A tryptophan on a helix is the most distinctive residue of this site, and both chains of the starting antibody Fv gather around it. The target is a resolvase/invertase-type recombinase catalytic domain-containing protein from Nocardia, possibly just one domain of it. Every structure and binding verdict here is predicted, and none is measured.

Target: MTLKPIAVGYLRRDIAGVAQPWNETQIRSLARRLGYNLAKTVVFGASTAHPVPELIEAARRAKADAVIVPSVTHFDGNAVPGELTRVVDVVTVSPEETYARWSLNPTRWSDHTPDPT

Starting Fv: VH: EVQLQESGPSLVKPSQTLSLTCSVTGDSISSNYWSWIRKFPGNKLEYMGYIYDDGGTDYHPSLKSRISITRDTSKNQHYLQLSSVTTEDTATYYCANGNFNYWGEGTLVTVSA VL: DIVLTQSPATLSVTPGDSVSLSCRASQSVNENFHWYQQKSHESPRLLIKYISELESGIPSRFSGSGSGTDFTLSINSVETEDFGMYFCQQLSGNTATFGGGTKLEIK

In silico complex, binder last:
């Protein structure tokens, strides 16, 4: 018996604005289409001092295999943080992209994931 | 199926507060986002604001000083209050969910002396 | 503020015609761009979400396209139930902006 992989949704309320309900719907739909069990969606505001470390901890608690976000604009620098892809896949909704987690398993290293800095 | 219904007075005098109720069936208001939109004479649509599933609100900047959106989860209702109305606030008022795929039937509110 | 300009303001057609409705934004907008239909004496109805995705229950004769500042709603072979108002919408920050609408009417 194989359980579905777990995903956690992520968005910043200050980036999503009035589109937040639309973004949450897109995250649920993408999770379903890609075969994830969506455990929850984490929403942070502008007042969250360290959003990526907190997101990593939320993903760890949920035992998530992936984080699903509306777009990279929800991360500082408009790019997927390297420290996040060290522990989970990151999937964007628009454009639809998968940023594979960096694996320490040698047989999976050939999938060429950029080294985190 | 989610259904929404607006109710409230159809006539309000200038300088008064316009108060409307949106009654929701088929979903709990604490598990979704709820919004208010109005359509002016001449078919212009204006988004007014919404209330989050946690009770927080965001308002259109042009209305922020006059608008309040609140809810009563025990009655499964959310409310619009718009203070200090003028004849320019005459419109058909709609409630909708956050994705605007469920709308109420709309209620015409006329502001006149 | 972003202004959405819809054209034409009125489009008169015979059932069976294929039509395109234009919406132009005053500056580039993202994928949170949607189309609504409002028939006489009815509430608005979501037709197309995220530029090109049909809402559940919407006939496949409707389609949406565009990017940046220029967006199009197309109706292939207009049916009598399609007459009414069509509005575009974009979302940014804490505001949603609707276009002024295009009235689709019988010729």
């Amino acid at each position: 018996m194989t359980l579905k992989p777990i995903a956690v949704g992520y968005l910043r309320r200050d980036i999503a604005g009035v589109a937040q309900p639309w973004n949450e719907t897109q995250i649920r739909s993408l999770a379903r289409r890609l075969g994830y069990n969506l455990a929850k969606t984490v929403v942070f505001g502008a007042s969250t001092a360290h959003p990526v470390p907190e997101l990593i901890e939320a993903a760890r608690r949920a035992k998530a295999d992936a984080v699903i976000v509306p777009s990279v604009t929800h991360f500082d620098g408009n790019a997927v943080p390297g420290e996040l892809t060290r522990v989970v896949d990151v999937v964007t909704v628009s454009p639809e992209e998968t940023y594979a987690r960096w694996s320490l398993n040698p047989t999976r290293w050939s999938d060429h994931t950029p080294d985190p800095t | 199926e989610v259904q929404l219904q607006e109710s409230g007075p159809s006539l309000v005098k200038p300088s008064q507060t316009l108060s409307l109720t949106c009654s929701v069936t088929g979903d709990s208001i604490s598990s979704n986002y709820w919004s208010w939109i109005r359509k002016f004479p001449g078919n212009k649509l204006e988004y007014m604001g919404y209330i989050y599933d946690d009770g927080g609100t965001d308002y259109h900047p042009s209305l922020k000083s006059r608008i309040s959106i609140t809810r009563d989860t025990s009655k499964n209702q959310h409310y619009l209050q718009l203070s200090s109305v003028t004849t320019e606030d005459t419109a058909t008022y709609y409630c909708a969910n956050g994705n605007f795929n469920y709308w109420g039937e709309g209620t015409l509110v006329t502001v006149s002396a | 503020d972003i202004v959405l300009t819809q054209s034409p303001a009125t489009l008169s057609v015979t059932p069976g015609d294929s039509v395109s409705l234009s919406c132009r934004a005053s500056q580039s907008v993202n994928e949170n761009f949607h189309w609504y239909q409002q028939k006489s004496h009815e509430s608005p109805r979501l037709l197309i979400k995220y530029i090109s995705e049909l809402e559940s229950g919407i006939p496949s004769r409707f389609s949406g396209s565009g990017s940046g500042t220029d967006f199009t709603l197309s109706i292939n072979s207009v049916e009598t139930e399609d007459f009414g108002m069509y509005f575009c919408q974009q979302l940014s920050g804490n505001t949603a902006t609707f276009g002024g609408g295009t009235k689709l009417e019988i010729k």

Numbering is sequential along each chain, not an antibody scheme. Binder residues are marked heavy or light, and all others belong to the target.

## Round 1

Heavy p.Tyr52Gly + light p.Gln89Leu + light p.Leu91Ile is expected to be a far weaker binder than the start. Originally, heavy Tyr52 in CDR-H2 rests against Arg13, while in CDR-L3 light Leu91 covers Val18 and Trp22 and light Gln89 grazes Trp22. The variant cannot be placed reliably, so lost packing is only a plausible cause.

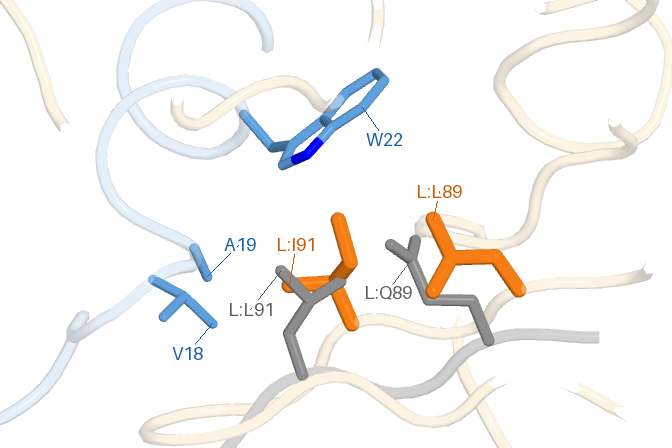
Light p.Leu91Ile + light p.Gln89Leu near Val18, Ala19 and Trp22, with old side chains gray, new ones orange and target residues blue. In every panel, a dashed line is a polar contact in that particular model; the text follows the consensus of the predictions, so the two can differ.

## Round 2

With heavy p.Tyr33Arg + heavy p.Phe100Leu + light p.Asn94Ser, expect a much weaker binder. Heavy Tyr33 in CDR-H1 normally hydrogen-bonds to Gln20 and Glu24, heavy Phe100 in CDR-H3 meets Trp22, and light Asn94 skims Gly17 and Val18. Removing both rings may hurt, but there is no dependable pose to check.

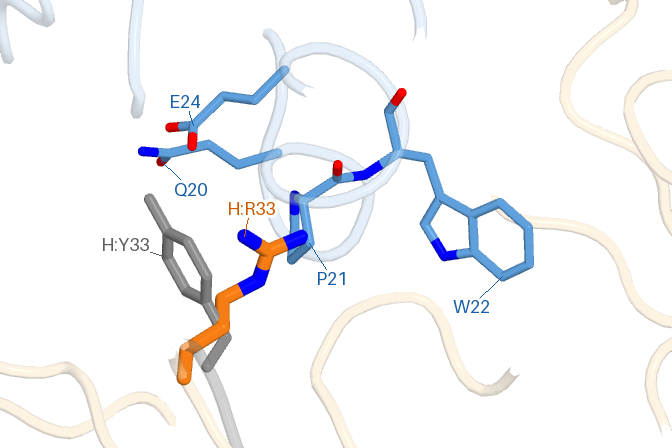
Heavy p.Tyr33Arg, overlaid on the earlier pose, near Gln20, Pro21 and Glu24.

## Round 3

Heavy p.Asp54Gln + light p.His34Val gives a far weaker predicted binder. Neutral glutamine cannot reproduce the salt bridge from heavy Asp54 to Arg13, and valine lacks the ring that light His34 in CDR-L1 sets against Trp22. Either could matter, though the new contacts are uncertain.

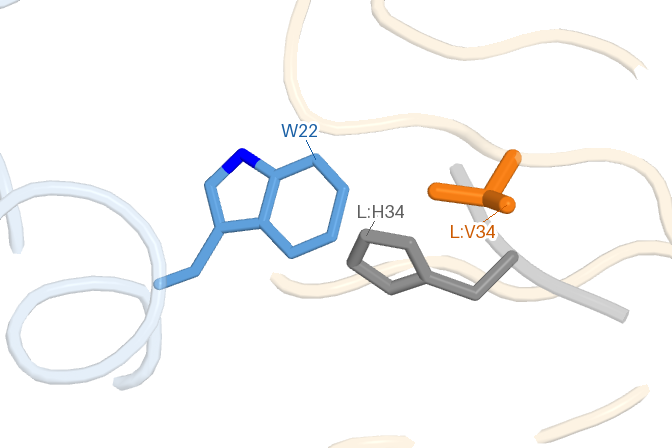
Light p.His34Val beside Trp22.

## Round 4

For heavy p.Tyr52Val + heavy p.Phe100Leu + light p.Gly93Ala, the forecast is a much weaker binder. The rings against Arg13 and Trp22 become smaller aliphatic groups, and light Gly93, whose backbone hydrogen-bonds to that of Val18, gains a methyl. No trustworthy pose emerges to separate these effects.

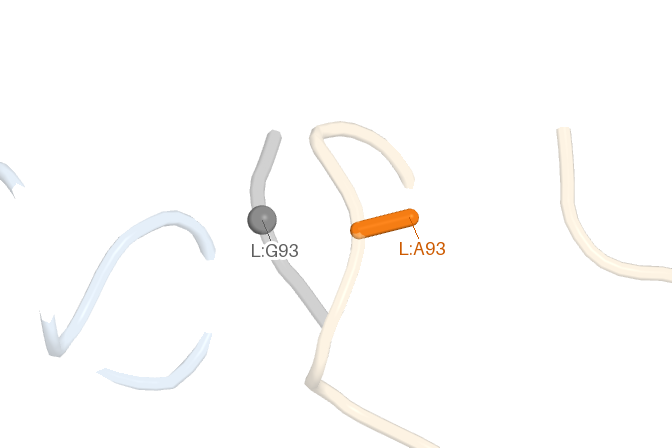
Light p.Gly93Ala, with no target residue close enough to draw.

## Round 5

Heavy p.Tyr33Thr + heavy p.Phe100Tyr + light p.Gly93Gln is expected to bind about as well as the start, which remains the running best. Heavy Thr33 keeps Pro21 but drops the bonds to Gln20 and Glu24, light Gln93 loses the Val18 backbone bond, and heavy Tyr100 still meets Trp22. Those bonds seem dispensable here, perhaps because heavy Tyr52 picks up Gln20 and takes over a Gly17 backbone bond from heavy Tyr50.

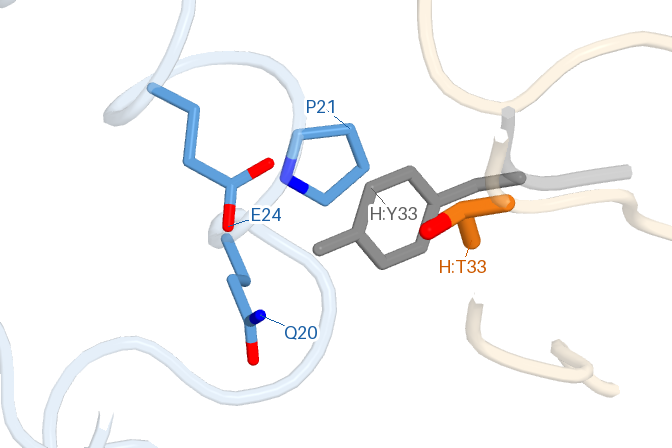
Heavy p.Tyr33Thr beside Gln20, Pro21 and Glu24.

## Round 6

The CDR-H3 pair heavy p.Gly98Met + heavy p.Asn99Phe is predicted to make a far weaker binder. Heavy Gly98 and heavy Asn99 lie by Pro21 and Trp22, with the asparagine hydrogen-bonding to Thr25. Two large side chains may crowd the helix, although the complex is too uncertain to confirm it.

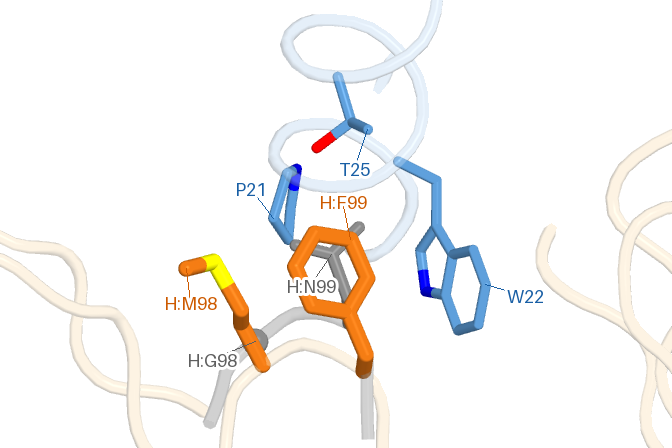
Heavy p.Gly98Met + heavy p.Asn99Phe near Pro21, Trp22 and Thr25.

## Round 7

Heavy p.Gly98Ser + heavy p.Asn99Leu + light p.Thr95Ala also yields a much weaker expected binder. Leucine cannot make the side-chain bond to Thr25, and light Thr95 only brushes Val18 to begin with. With no reliable pose, the contacts leave this large drop unexplained.

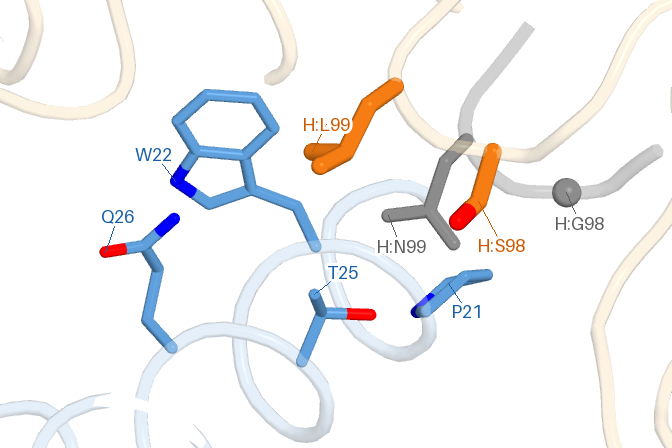
Heavy p.Gly98Ser + heavy p.Asn99Leu near Pro21, Trp22 and Thr25.

## Round 8

Make heavy p.Tyr33Leu + heavy p.Asn99Glu + light p.Tyr50Arg, and the prediction is a far weaker binder. Light Tyr50 in CDR-L2 lies against Trp22 and Gln26 and bonds to the Trp22 backbone. Replacing it and heavy Asn99 with charged residues probably suits the largely nonpolar indole poorly, but the variant's placement is unresolved.

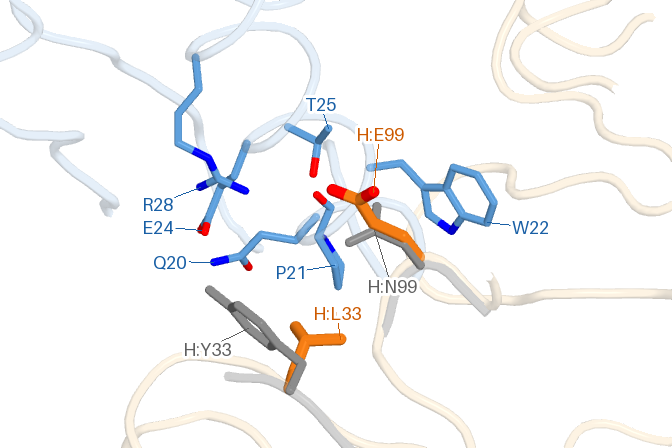
Heavy p.Tyr33Leu + heavy p.Asn99Glu, overlaid on the earlier pose, near Pro21, Trp22, Glu24 and Thr25.

## Round 9

Light p.Asn32Phe + light p.Ala96Val is expected to be a stronger binder and becomes the running best. Glancing contacts turn into real packing: light Phe32 in CDR-L1 spreads over Ala19, Trp22, Asn23 and Gln26, and light Val96 in CDR-L3 reaches Val18. Light Glu31 also gains a bond to Ser94. The added hydrophobic fit apparently outweighs heavy Tyr47 and heavy Tyr50 letting go of the Val18 loop.

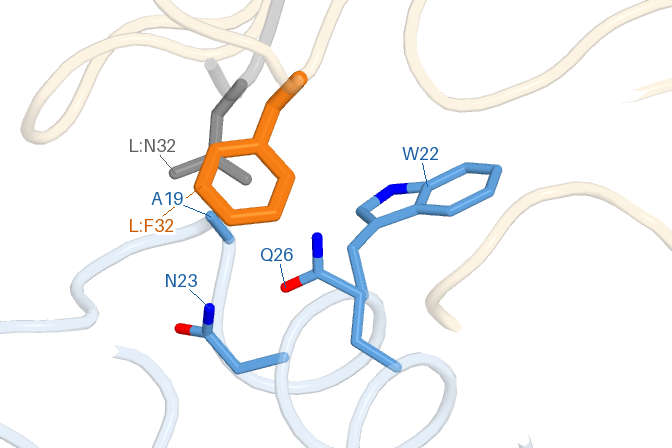
Light p.Asn32Phe beside Ala19, Trp22, Asn23 and Gln26.

## Round 10

Adding heavy p.Tyr33Ser + heavy p.Gly98Ala + heavy p.Asn99Ile gives a stronger predicted binder, and all three carry forward. Heavy Ser33 has no stable contact, heavy Ala98 settles on Pro21, and heavy Ile99 holds Pro21 and Trp22 without the Thr25 bond. Heavy Tyr52 gains Gln20 and Pro21 and heavy Tyr50 regains Val18, while heavy Phe100 eases off Trp22. Removing the bulky tyrosine may let its neighbours close in.

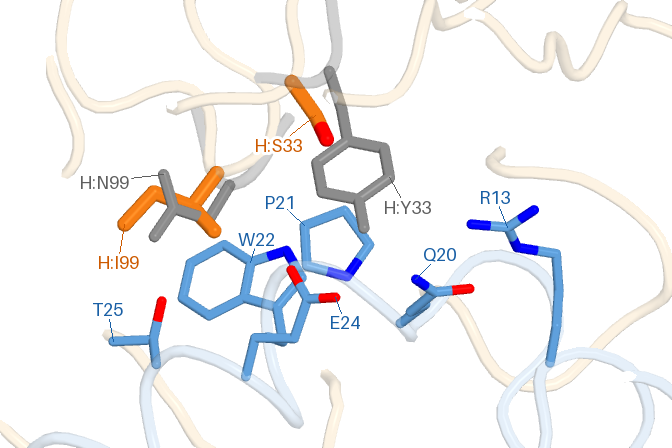
Heavy p.Tyr33Ser + heavy p.Asn99Ile near Gln20, Pro21, Trp22 and Glu24.

## Round 11

Heavy p.Asp54Gln + light p.Glu31Trp + light p.Phe32Tyr is expected to be a weaker binder than the running best. Light Trp31 leans on Ser94 and light Tyr32 adds hydrogen bonds to Asn23 and Gln26. However, the Arg13 salt bridge disappears and heavy Asp53 approaches the like-charged Glu24, so poorer electrostatics may outweigh those gains.

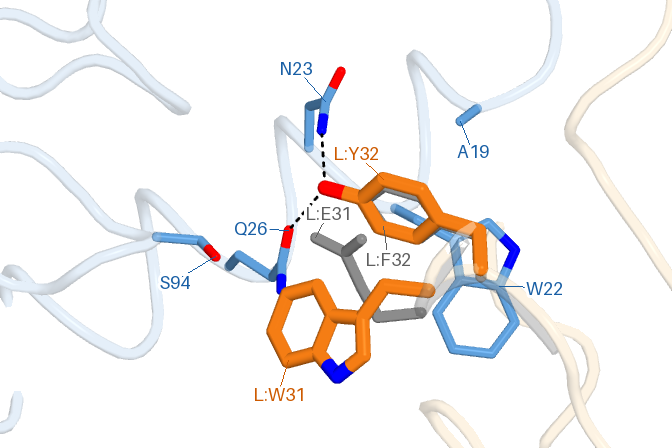
Light p.Glu31Trp + light p.Phe32Tyr near Trp22, Asn23, Gln26 and Ser94.

## Round 12

With heavy p.Ala98Gly + heavy p.Ile99Gly + light p.Asn30Asp, expect a stronger binder, which takes over as the running best. CDR-H3 gives up side-chain packing, but the heavy Gly99 backbone bonds to Thr25, heavy Asn32 bonds to Arg28 and heavy Ser33 meets Pro21. The glycines plausibly allow a closer approach, offsetting some lost light-chain packing and heavy Asp53 nearing Glu24. Light position 30 has no stable contact before or after.

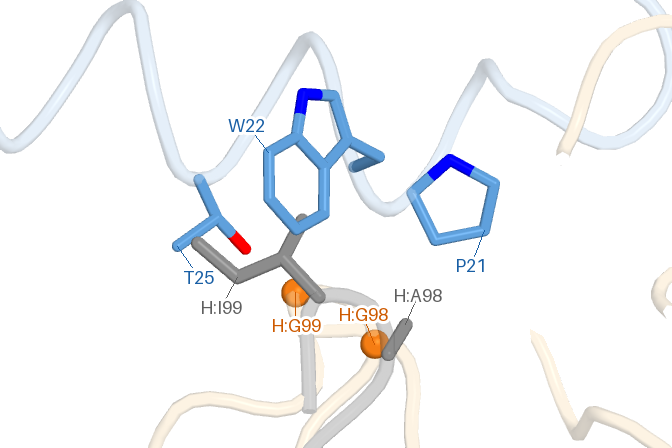
Heavy p.Ala98Gly + heavy p.Ile99Gly near Pro21, Trp22 and Thr25, with the old binder overlaid on the new pose.

## Round 13

Heavy p.Tyr52Asp + light p.Gly93Glu + light p.Val96Ser comes out as a far weaker predicted binder. Heavy Asp52 abandons Gln20 and Pro21, light Ser96 merely grazes Val18, and light position 93 stays marginal. Trading packing groups for small polar ones is the likely cost, even though heavy Phe100 and light Leu91 recover contacts.

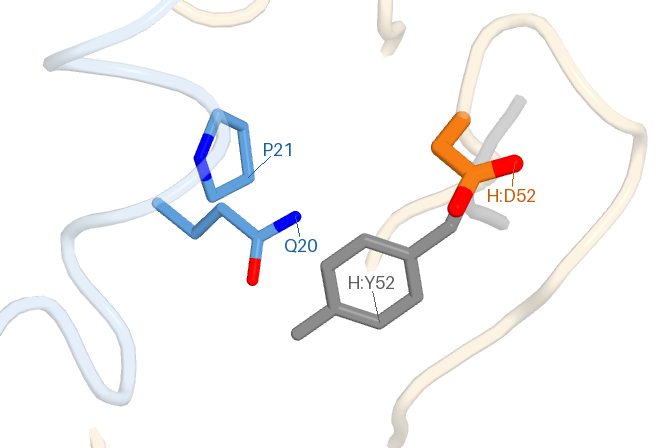
Heavy p.Tyr52Asp beside Gln20 and Pro21.

## Round 14

For heavy p.Asp58Gly + heavy p.Gly98Leu + heavy p.Phe100Ile, a much weaker binder is expected. All three original residues touch the target only lightly, the first at Val18 and the others around Trp22. Leucine may obstruct the approach of CDR-H3, but no convincing pose is available to show it.

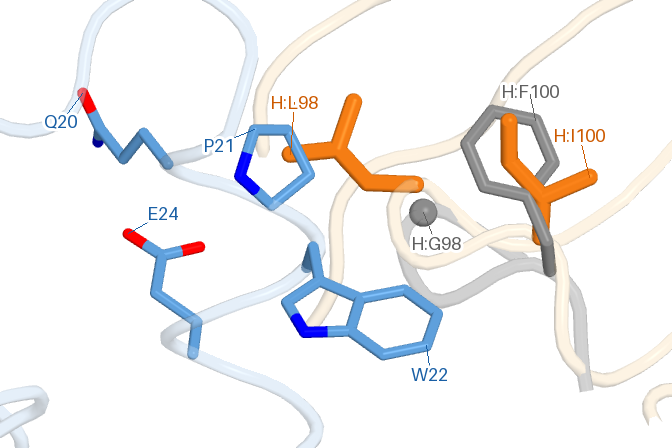
Heavy p.Gly98Leu + heavy p.Phe100Ile, overlaid on the earlier pose, near Pro21 and Trp22.

## Round 15

Heavy p.Ser33Tyr + heavy p.Gly99Tyr + heavy p.Phe100Trp is predicted to be a far weaker binder. Heavy Tyr33 restores its bonds to Gln20 and Glu24 and heavy Tyr99 reaches Trp22, but heavy Trp100 finds no lasting partner. The bonds to Thr25 and Arg28 vanish, as does one from light Lys49 to Gln26, suggesting that the large rings shift how the helix sits.

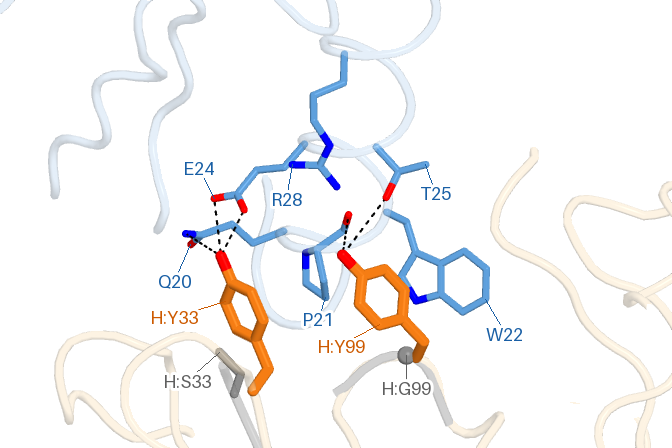
Heavy p.Ser33Tyr + heavy p.Gly99Tyr near Gln20, Trp22, Glu24 and Thr25, with the old binder overlaid on the new pose.

## Round 16

Light p.Leu91Lys + light p.Val96Pro makes a much weaker expected binder. In the running best, light Leu91 covers Ala19 and Trp22, and light Val96 covers Val18. Lysine brings charge to a nonpolar patch and proline may distort CDR-L3, both inferences since the variant has no settled pose.

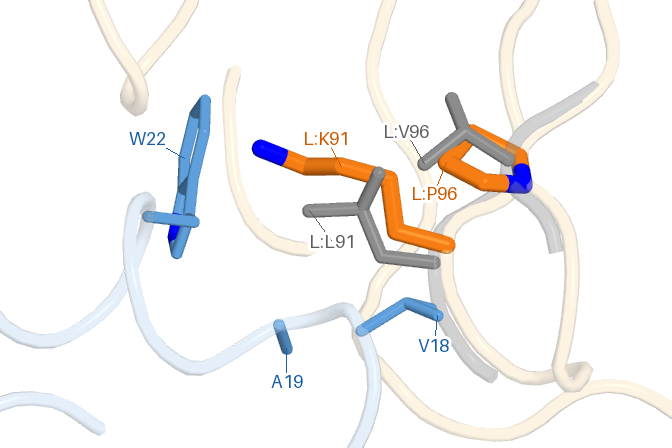
Light p.Leu91Lys + light p.Val96Pro, overlaid on the earlier pose, near Val18, Ala19 and Trp22.

## Round 17

With heavy p.Gly99Trp + light p.Thr95Ile + light p.Val96Met, the prediction is a far weaker binder. Tryptophan lands where the heavy backbone meets Thr25, and both light positions near Val18 grow. Crowding is a reasonable guess, though the new arrangement is unclear.

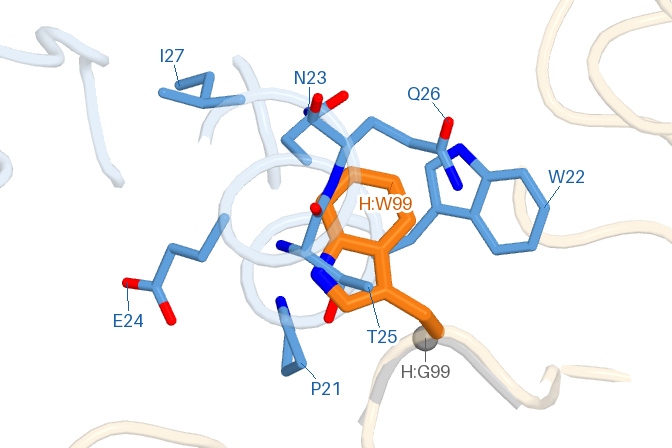
Heavy p.Gly99Trp, overlaid on the earlier pose, near Pro21, Trp22, Thr25 and Gln26.

## What the target wants

The overall best is the round 12 design, expected to be a far stronger binder than the start. It carries heavy p.Tyr33Ser + heavy p.Asn99Gly + light p.Asn30Asp + light p.Asn32Phe + light p.Ala96Val, and its interface is modelled with confidence.

Final Fv: VH: EVQLQESGPSLVKPSQTLSLTCSVTGDSISSNSWSWIRKFPGNKLEYMGYIYDDGGTDYHPSLKSRISITRDTSKNQHYLQLSSVTTEDTATYYCANGGFNYWGEGTLVTVSA VL: DIVLTQSPATLSVTPGDSVSLSCRASQSVDEFFHWYQQKSHESPRLLIKYISELESGIPSRFSGSGSGTDFTLSINSVETEDFGMYFCQQLSGNTVTFGGGTKLEIK

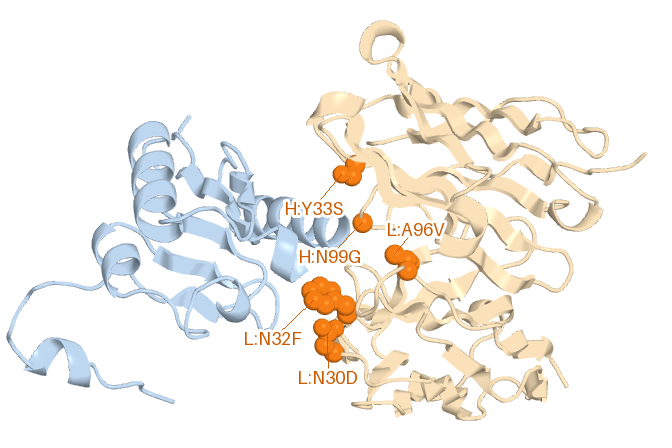
The final complex, with the target pale blue, the binder pale orange and side chains that differ from the start as orange spheres.

Mutations always come in groups here, so preferences at single positions are inferred. The predictions favor an aromatic and aliphatic pocket around Trp22, built from light-chain Phe32, His34, Leu46, Lys49, Tyr50 and Leu91. They also favor a compact hydrophobe, light Val96, against Val18, and the rings of heavy Tyr50 and heavy Tyr52 over Pro21.

Along the helix, the favored combination is small: heavy Ser33, heavy Gly98 and heavy Gly99, which goes with a backbone bond to Thr25 and a bond from heavy Asn32 to Arg28. Size is not the whole story, since heavy Ala98 with heavy Ile99 also features in a predicted gain.

The predictions argue against aromatics at heavy 99, long side chains at heavy 98, removing the ring at heavy 52 or heavy 100, and new charges at light 50 or light 91. Heavy Asp54 seems worth keeping too, although its salt bridge is not among the final contacts. Avoid judging a mutation by its new hydrogen bonds alone: rounds 11 and 15 both make some, and both are expected to give weaker binders.